The starting design is a nanobody that sits with all three of its CDR loops against the thioredoxin-like protein YtpP from Candidatus Izimaplasma, or possibly one domain of it. Every structure and change in binding described here comes from computer prediction, with nothing measured in a laboratory.

Target: MNLKKLKNLKEFYDVVETEEKVVIYFSTTFCPDCVILNPYLRVLEKDFRDYNFYGCNRDRFIDLAKHLEIYGVPSFLVFEKGEETGRLVNKLRKSYIEVKTFIDSTITK

Starting nanobody: QVQLVESGGGLVQAGGSLRLSCAVSGRGFSVFSVGWFRQAPGKEREFVAGIIPVDGRTYVADSAKGRFTISRDNAKNSVYLQMDSLKPEDTALYYCAASVLFAGRLGPNEGKYKYWGQGTQVTVSS

Here is the predicted structure of the unmutated complex.
């Protein structure tokens, strides 16, 4: 995975609060479904050039993820100007098309 | 399981001071932003002040600026609202609320707060 990774809680808050369009990708260290999706993350970045994509390791951010209700990975949260505009959260494997369709659905609403 | 319990409310004369406390139980206090809201009889609930879990950044509503100070004690899992120069219009039920996310600055958007206390009454007599 070549996404920028969030290093700590301060960076998470700074990114979500100050950037206009953000996608947060949640994964874990041992996540086969995340490995399958990883090659497509760069394609998704190009599909959504206005959005800044960040990786968040749920194991390193366990309290944050718990209270955000990120109960499965791979999962995605979308923010605009600090507001969550959508979430795709479950433990199921996700295809590139599923993720692209989800993010598209958050943009015009 | 997260619970928020307010305390410190009471009756005070105009010009006086009160300190409200919000004790947060449960795991994860270190990731919570905490806001104080108040609701006077017959009015909508309004934002008073908020504090984020990192760097100590705070936000105070215009109606309370210069009079109220919000602070955070991570060792005690508590957030405090120091209210000085109290006025009769500050009379309200004061709630604390917690969220891991908010539209920067903890803003007046109460819909972004996931956990709420039951409130503590503040009454300011003239």
């Amino acid at each position: 995975m070549n996404l920028k990774k969030l290093k700590n809680l301060k960076e998470f808050y700074d990114v979500v609060e100050t950037e206009e369009k953000v996608v947060i990708y949640f994964s874990t260290t041992f996540c086969p479904d995340c490995v399958i999706l990883n090659p497509y993350l760069r394609v998704l970045e190009k599909d959504f050039r206005d959005y800044n994509f960040y990786g968040c390791n749920r194991d390193r951010f366990i309290d944050l993820a718990k209270h955000l209700e990120i109960y499965g990975v791979p999962s995605f949260l979308v923010f605009e100007k600090g507001e969550e505009t959508g979430r795709l959260v479950n433990k199921l494997r996700k295809s590139y098309i599923e993720v692209k369709t989800f993010i598209d659905s958050t943009i015009t609403k | 399981q997260v619970q928020l319990v307010e305390s410190g409310g009471g009756l005070v004369q105009a010009g006086g001071s009160l300190r409200l406390s919000c004790a947060v139980s449960g795991r994860g206090f270190s990731v919570f932003s905490v806001g104080w809201f108040r609701q006077a009889p017959g009015k909508e609930r309004e934002f008073v002040a908020g504090i984020i879990p990192v760097d100590g950044r705070t936000y105070v509503a215009d109606s309370a600026k210069g009079r109220f100070t919000i602070s955070r004690d991570n060792a005690k899992n508590s957030v405090y609202l120091q209210m000085d120069s109290l006025k009769p219009e500050d009379t309200a039920l004061y709630y604390c609320a917690a969220s891991v996310l908010f539209a920067g600055r903890l803003g007046p958007n109460e819909g972004k707060y996931k956990y709420w206390g039951q409130g503590t009454q503040v009454t300011v007599s003239s």

Residues are numbered sequentially along each chain, not by an antibody scheme. In CDR1, Arg27 forms a salt bridge with target Asp63, while Val31 and Phe32 rest on the helix carrying Leu64 and His67. In CDR2, Pro53 and Val54 cover Leu9 and Tyr13 on another target helix, where the binder's Arg57 pairs with Asp14 and Glu17. CDR3 lays Val100 and Leu101 against target Leu68 and its surroundings, and reaches the target's Glu69 and Glu83 with lysines.

Each step edits the working design, the best one so far, and its edits are kept only if it comes out ahead.

What happens with Phe32His/Asp55Asn? The pair comes out far behind in the prediction. Phe32 lay against target His67, and Asp55 sat near the like charge of target Asp14. Removing that repulsion sounds helpful, but the variant has no reliable placement on the target, so neither edit can be singled out.

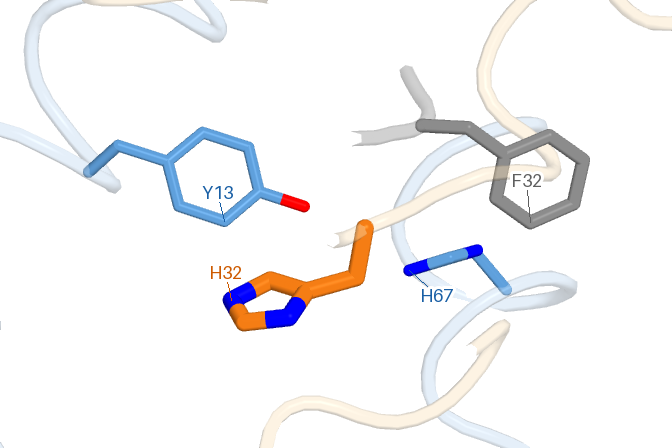
Phe32His beside target Tyr13 and His67, with the old side chain gray, the new one orange and target residues blue, as in every close-up. In every panel, a dashed line is a polar contact in that particular model; the text counts only contacts that most of the models share.

How does Phe32Leu/Ser99Gly fare? Predicted affinity is higher, and both edits enter the working design. Leu32 rests on target His67 as the ring did, and position 99 still only grazes target Tyr13. Elsewhere, the binder's Tyr59 gains a hydrogen bond to Glu17, while its Leu101 leaves Phe12 and Leu68. Smaller residues may let the loops settle differently, though the contacts give no clear cause.

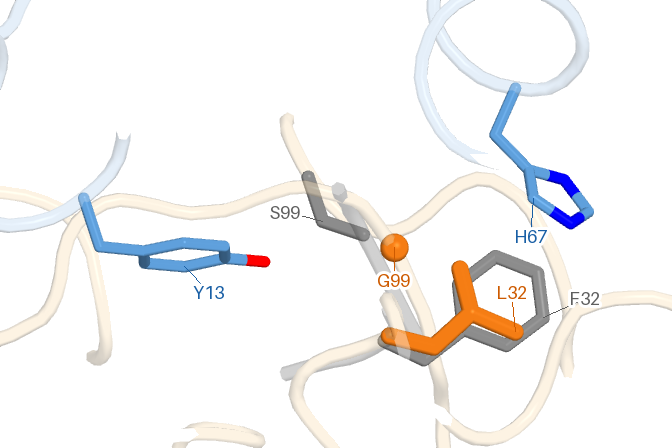
Phe32Leu/Ser99Gly with target Tyr13 and His67.

What about Ile52Val/Val54Ile, which shifts a carbon from one CDR2 side chain to another? It is predicted to diminish binding. Ile54 covers target Leu9, Lys10 and Tyr13 just as valine did, but Val52 loses isoleucine's hold on Tyr13, and the hydrogen bond from Tyr59 to target Glu17 goes too. Valine may be too short at 52.

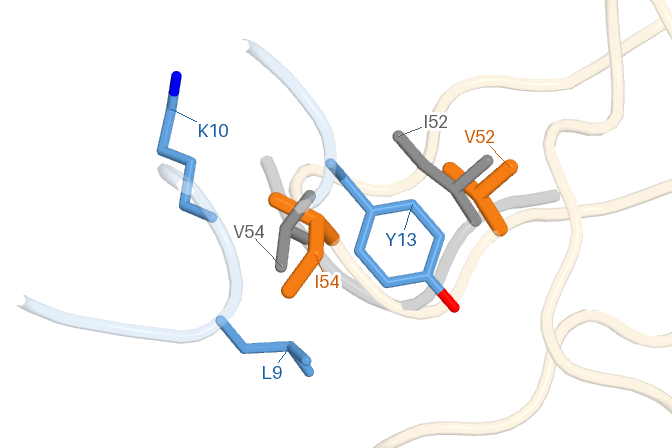
Ile52Val/Val54Ile with target Leu9, Lys10 and Tyr13.

Where does Leu106Glu/Tyr115Phe leave CDR3? The design comes out behind in the prediction. Glu106 keeps leucine's contact with target Glu83 and adds a hydrogen bond to the backbone of Glu84, but brings negative charge to an acidic strand. Phe115 still lies on target His67, without the hydroxyl that bonded to it. Either change could be the cost.

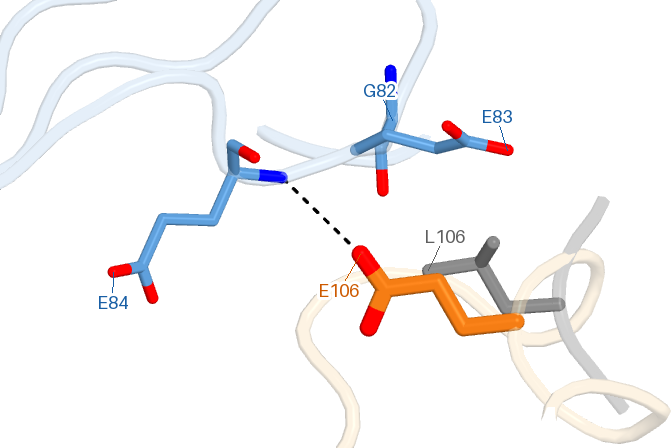
Leu106Glu with target Gly82, Glu83 and Glu84.

What follows from Gly28Ile/Gly99Ser? Predicted affinity is much lower, and no dependable complex emerges. Gly28 only brushed target Asp63 and His67, and Gly99 only brushed Tyr13. Glycine allows tight turns and close approach, so a branched side chain at 28 may not fit, but the return of Ser99 could also contribute.

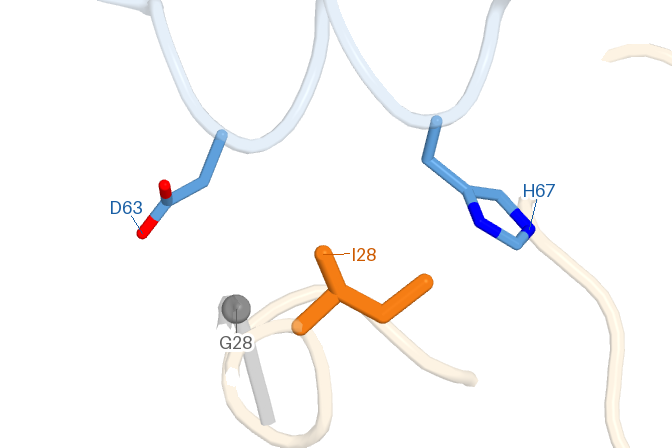
Gly28Ile with target Asp63 and His67.

How does the interface respond to Val100Gln/Lys114Pro? The pair is predicted to diminish binding sharply. Val100 sat among target Phe12, Leu64 and Leu68, and Lys114 formed a salt bridge with target Glu69. The new binding geometry is too uncertain to read, but a polar amide plausibly suits that greasy patch poorly, and proline removes a charge while constraining the backbone.

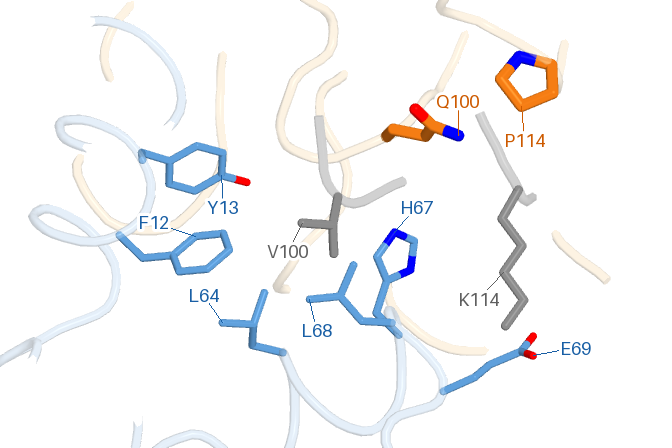
Val100Gln/Lys114Pro with target Phe12, Tyr13, Leu64, His67, Leu68 and Glu69.

What does Tyr59Gly/Ala103Ser do? It is predicted to boost binding, and both edits join the working design. Gly59 gives up tyrosine's hydrogen bond to target Glu17. Position 103, which hardly reached that glutamate as alanine, now bonds to it through both side chain and backbone. The binder's Arg105 and Lys112 also gain salt bridges to Glu83 and Glu84, respectively. A small hydroxyl suits a carboxylate and may anchor CDR3, although the two edits are not tested apart.

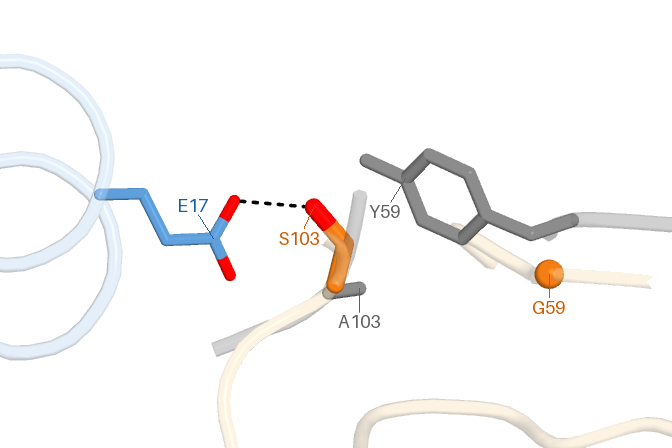
Tyr59Gly/Ala103Ser with target Glu17.

What comes of Pro53Ala/Asp55Ser in CDR2? This design falls far behind in the prediction. Pro53 covered target Leu9 and Tyr13, whereas alanine keeps only Tyr13. Asp55, though near Asp14, forms a salt bridge with target Lys10 in the working design, and serine makes no lasting contact. The binder's Arg57 also loses its pairing with Asp14, suggesting a looser loop.

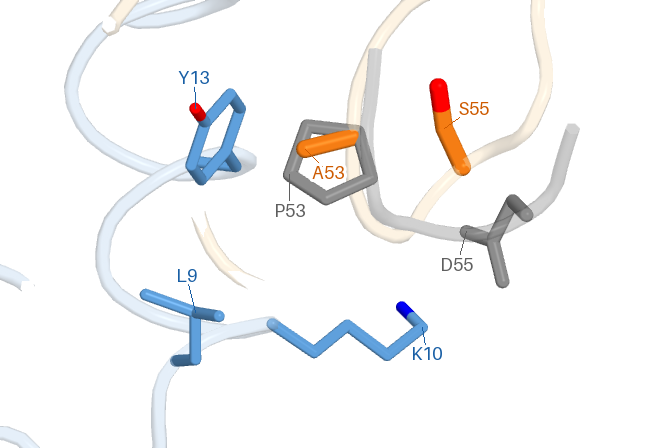
Pro53Ala/Asp55Ser with target Leu9, Lys10 and Tyr13.

And Pro53Ala/Leu106Ser? Predicted affinity is far lower. Ser106 gains a hydrogen bond to the backbone of target Gly82, where leucine by now has no stable contact. Ala53, however, holds neither Leu9 nor Tyr13, and the salt bridge from Asp55 to target Lys10 disappears even though the aspartate remains.

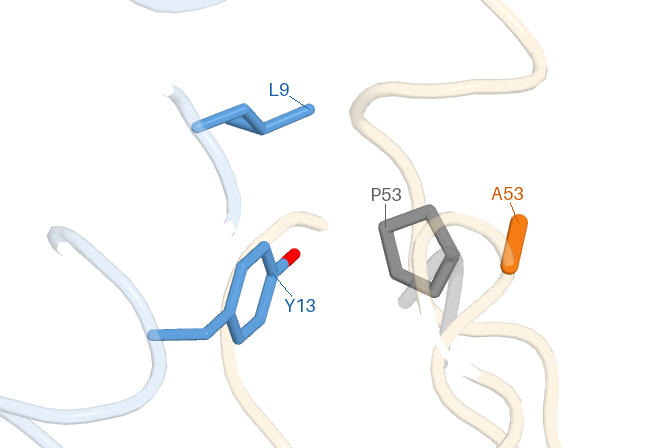
Pro53Ala with target Leu9 and Tyr13.

What is the result of Ser30Asp/Pro53Ala? It is predicted to diminish binding greatly. Position 30 skims target Leu9 as either serine or aspartate. Ala53 again lets go of Leu9 and Tyr13, and Asp55 again parts from target Lys10. Proline's rigid ring may both supply nonpolar surface and position its neighbors.

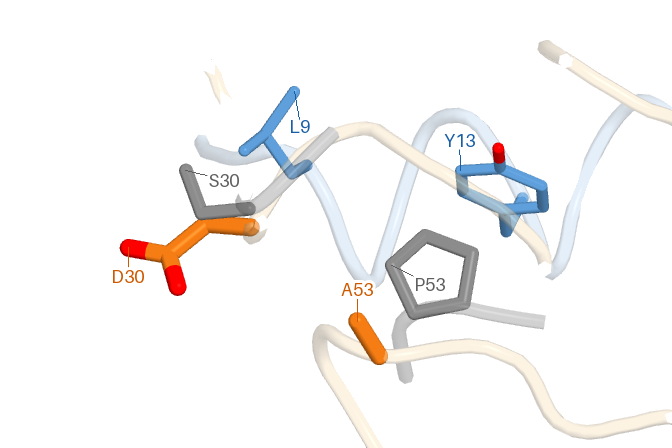
Ser30Asp/Pro53Ala with target Leu9 and Tyr13.

How do those two partner edits fare together, as Ser30Asp/Leu106Ser? They come out behind in the prediction, though by less. Asp30 sits near the like charge of target Asp63, Ser106 only grazes Gly82 and Glu83, and target Glu17 loses a salt bridge from Arg57 and a hydrogen bond from Ser103. The milder loss points to Pro53Ala as the likely main burden in the preceding steps.

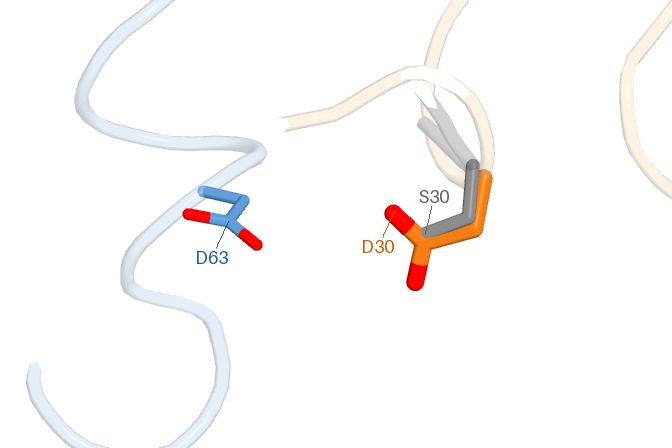
Ser30Asp with target Asp63.

What does Pro53Ala/Pro108Arg bring? Predicted affinity is much lower. Position 108 in CDR3 has no lasting target contact as proline or arginine. Ala53 leaves target Leu9 and Tyr13, and the salt bridges from the binder's Asp55 to Lys10 and Arg57 to Asp14 both break, again suggesting that Pro53 organizes CDR2.

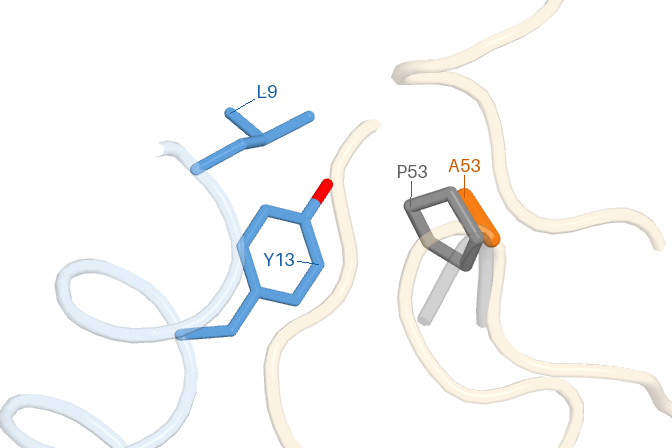
Pro53Ala with target Leu9 and Tyr13.

How does Asp55Ser/Leu106Ser turn out? It lands far behind in the prediction. Ser55 loses the salt bridge to target Lys10, and Ser106 merely brushes Glu83. The binder's Ile52 also slips off Tyr13, and its Pro53 off Leu9. Since Leu106Ser cost less alongside Ser30Asp, the charge at 55 probably matters despite the nearby target Asp14.

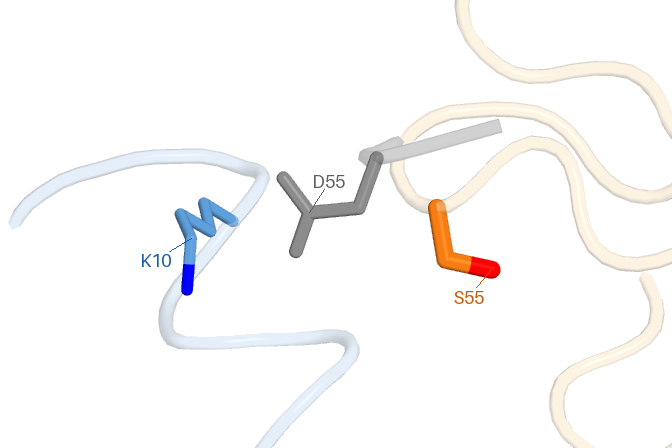
Asp55Ser with target Lys10.

What happens with Ser30Thr/Pro53Val? The pair is predicted to diminish binding strongly. Thr30 skims target Leu9 as serine did, while Val53 keeps none of proline's packing on Leu9 and Tyr13. The binder's Arg27 also loses target Asp63 and His67. Valine is nonpolar and close to proline in size, so backbone shape may be what is missing.

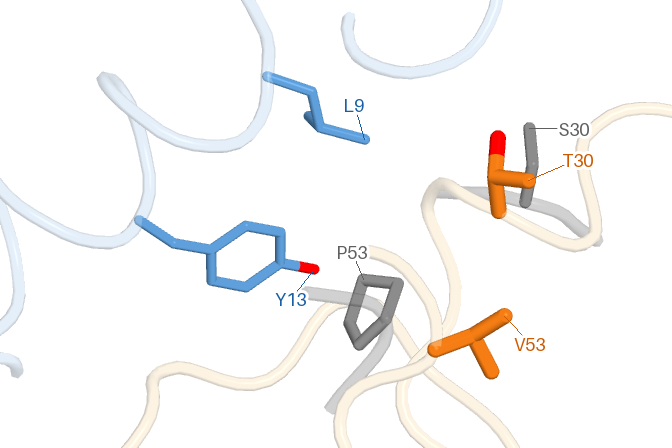
Ser30Thr/Pro53Val with target Leu9 and Tyr13.

What is the effect of Arg105Gly/Asn109Glu in CDR3? Predicted affinity is far lower. Arg105 lay along target Gly82 and Glu83, bonding to the backbone of Lys81 and pairing with Glu83's charge, whereas glycine scarcely reaches Glu83. Asn109 hydrogen-bonded to that same glutamate, and Glu109 makes no stable contact. This acidic stretch appears to prefer positive charge and hydrogen-bond donors.

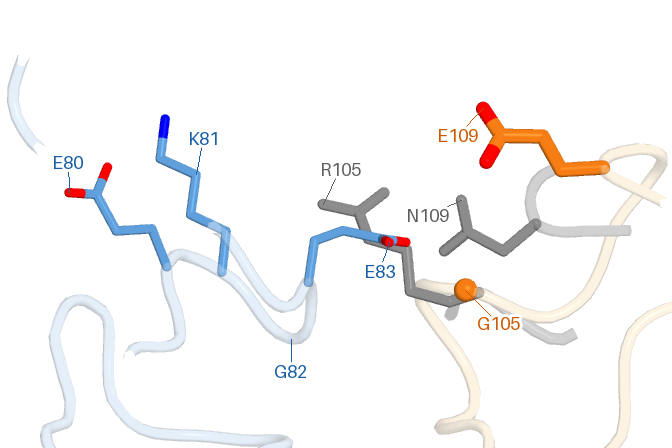
Arg105Gly/Asn109Glu with target Glu80, Lys81, Gly82 and Glu83.

How about the conservative pair Leu32Val/Ile52Leu? It comes out far behind in the prediction. Val32 still rests on target His67 and Leu52 on target Tyr13, although the binder's Lys112 loses its salt bridge to Glu84. The contacts do not account for so large a drop.

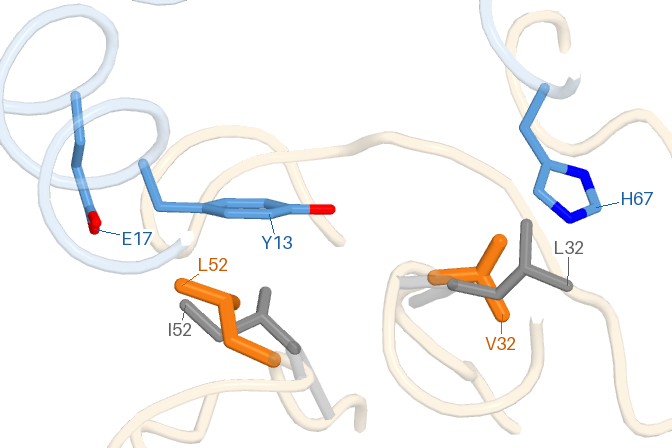
Leu32Val/Ile52Leu with target Tyr13, Glu17 and His67.

What does Arg27Ala/Pro53Phe do? It is predicted to diminish binding greatly. Arg27 paired with target Asp63 and made a backbone hydrogen bond to His67, while alanine only grazes His67. Phe53, despite its large ring, holds neither Leu9 nor Tyr13, and the binder's Val54 and Asp55 lose packing and charge pairing with Lys10. Both loops give up contacts, so the cost cannot be apportioned.

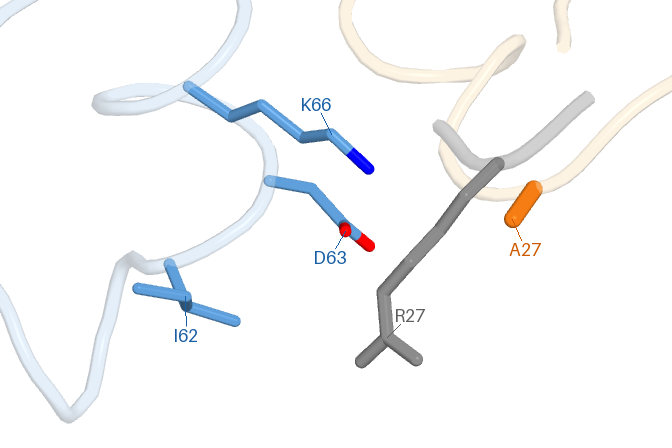
Arg27Ala with target Ile62, Asp63 and Lys66.

Where does Arg105Asp/Tyr115Leu land? Predicted affinity is lower. Asp105 replaces the salt bridge to target Glu83 with a like charge, and Leu115 loses tyrosine's hydrogen bond and most of its contact with target His67. Both changes look unfavorable, yet the loss is smaller than with Arg105Gly/Asn109Glu, hinting that position 109 contributed there.

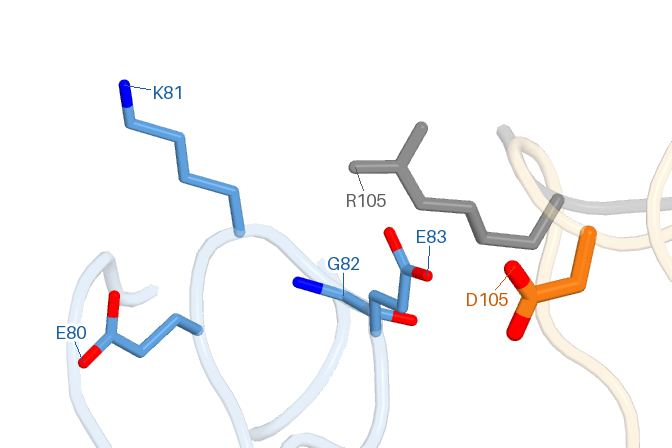
Arg105Asp with target Glu80, Lys81, Gly82 and Glu83.

What comes of Leu32Phe/Pro108Arg? The design trails far behind in the prediction. Phe32 lies on target His67 as leucine did, and position 108 still has no stable contact, but the binder's Ile52 and Pro53 lose Tyr13 and Leu9, respectively. The bulkier ring or the loss of proline's rigidity may shift the loops, though the local contacts reveal neither effect.

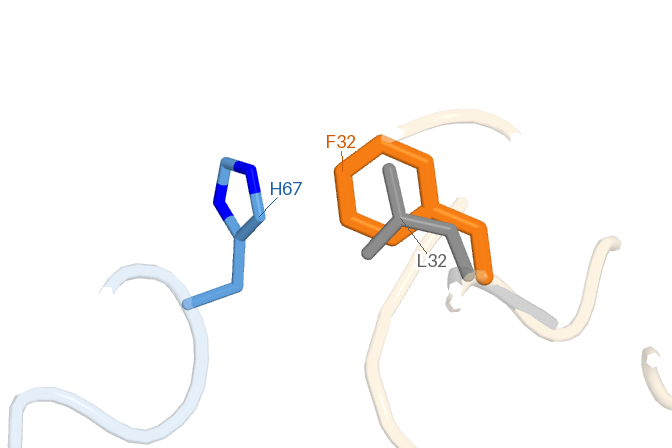
Leu32Phe with target His67.

The best design overall is therefore the working design carrying Phe32Leu/Tyr59Gly/Ser99Gly/Ala103Ser. It comes out far ahead of the start in the prediction, with a confidently modelled interface.

Final nanobody: QVQLVESGGGLVQAGGSLRLSCAVSGRGFSVLSVGWFRQAPGKEREFVAGIIPVDGRTGVADSAKGRFTISRDNAKNSVYLQMDSLKPEDTALYYCAAGVLFSGRLGPNEGKYKYWGQGTQVTVSS

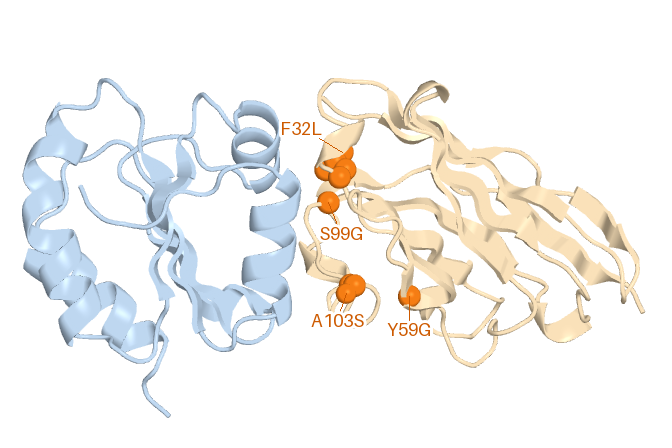
The whole final complex, with the target pale blue, the binder pale orange and side chains that differ from the start as orange spheres.

What does this target want from a binder? Since the edits came in pairs, the lessons for single positions are inferences. The predictions favor nonpolar cover over its two helices: Ile52, Pro53 and Val54 around target Leu9 and Tyr13, and Val31, Leu32 and Val100 around target Leu64, His67 and Leu68. The binder's Phe102, never edited, spreads its ring across Phe12, Tyr13, Val16, Glu17 and Phe79. Glycine at binder positions 28 and 99 may give the loops room to fit.

Around that core, the predictions favor matched polar partners from the binder: Arg27 for Asp63, Asp55 for Lys10, Arg57 for Asp14 and Glu17, Ser103 for Glu17, and Tyr115 for His67. The target's Glu83 and Glu84 suit positive or donor side chains such as Arg105, Asn109 and Lys112. The predictions argue most consistently against replacing Pro53, and also against neutralizing Asp55, making position 100 polar, or placing acidic side chains beside the target's Asp63 and Glu83.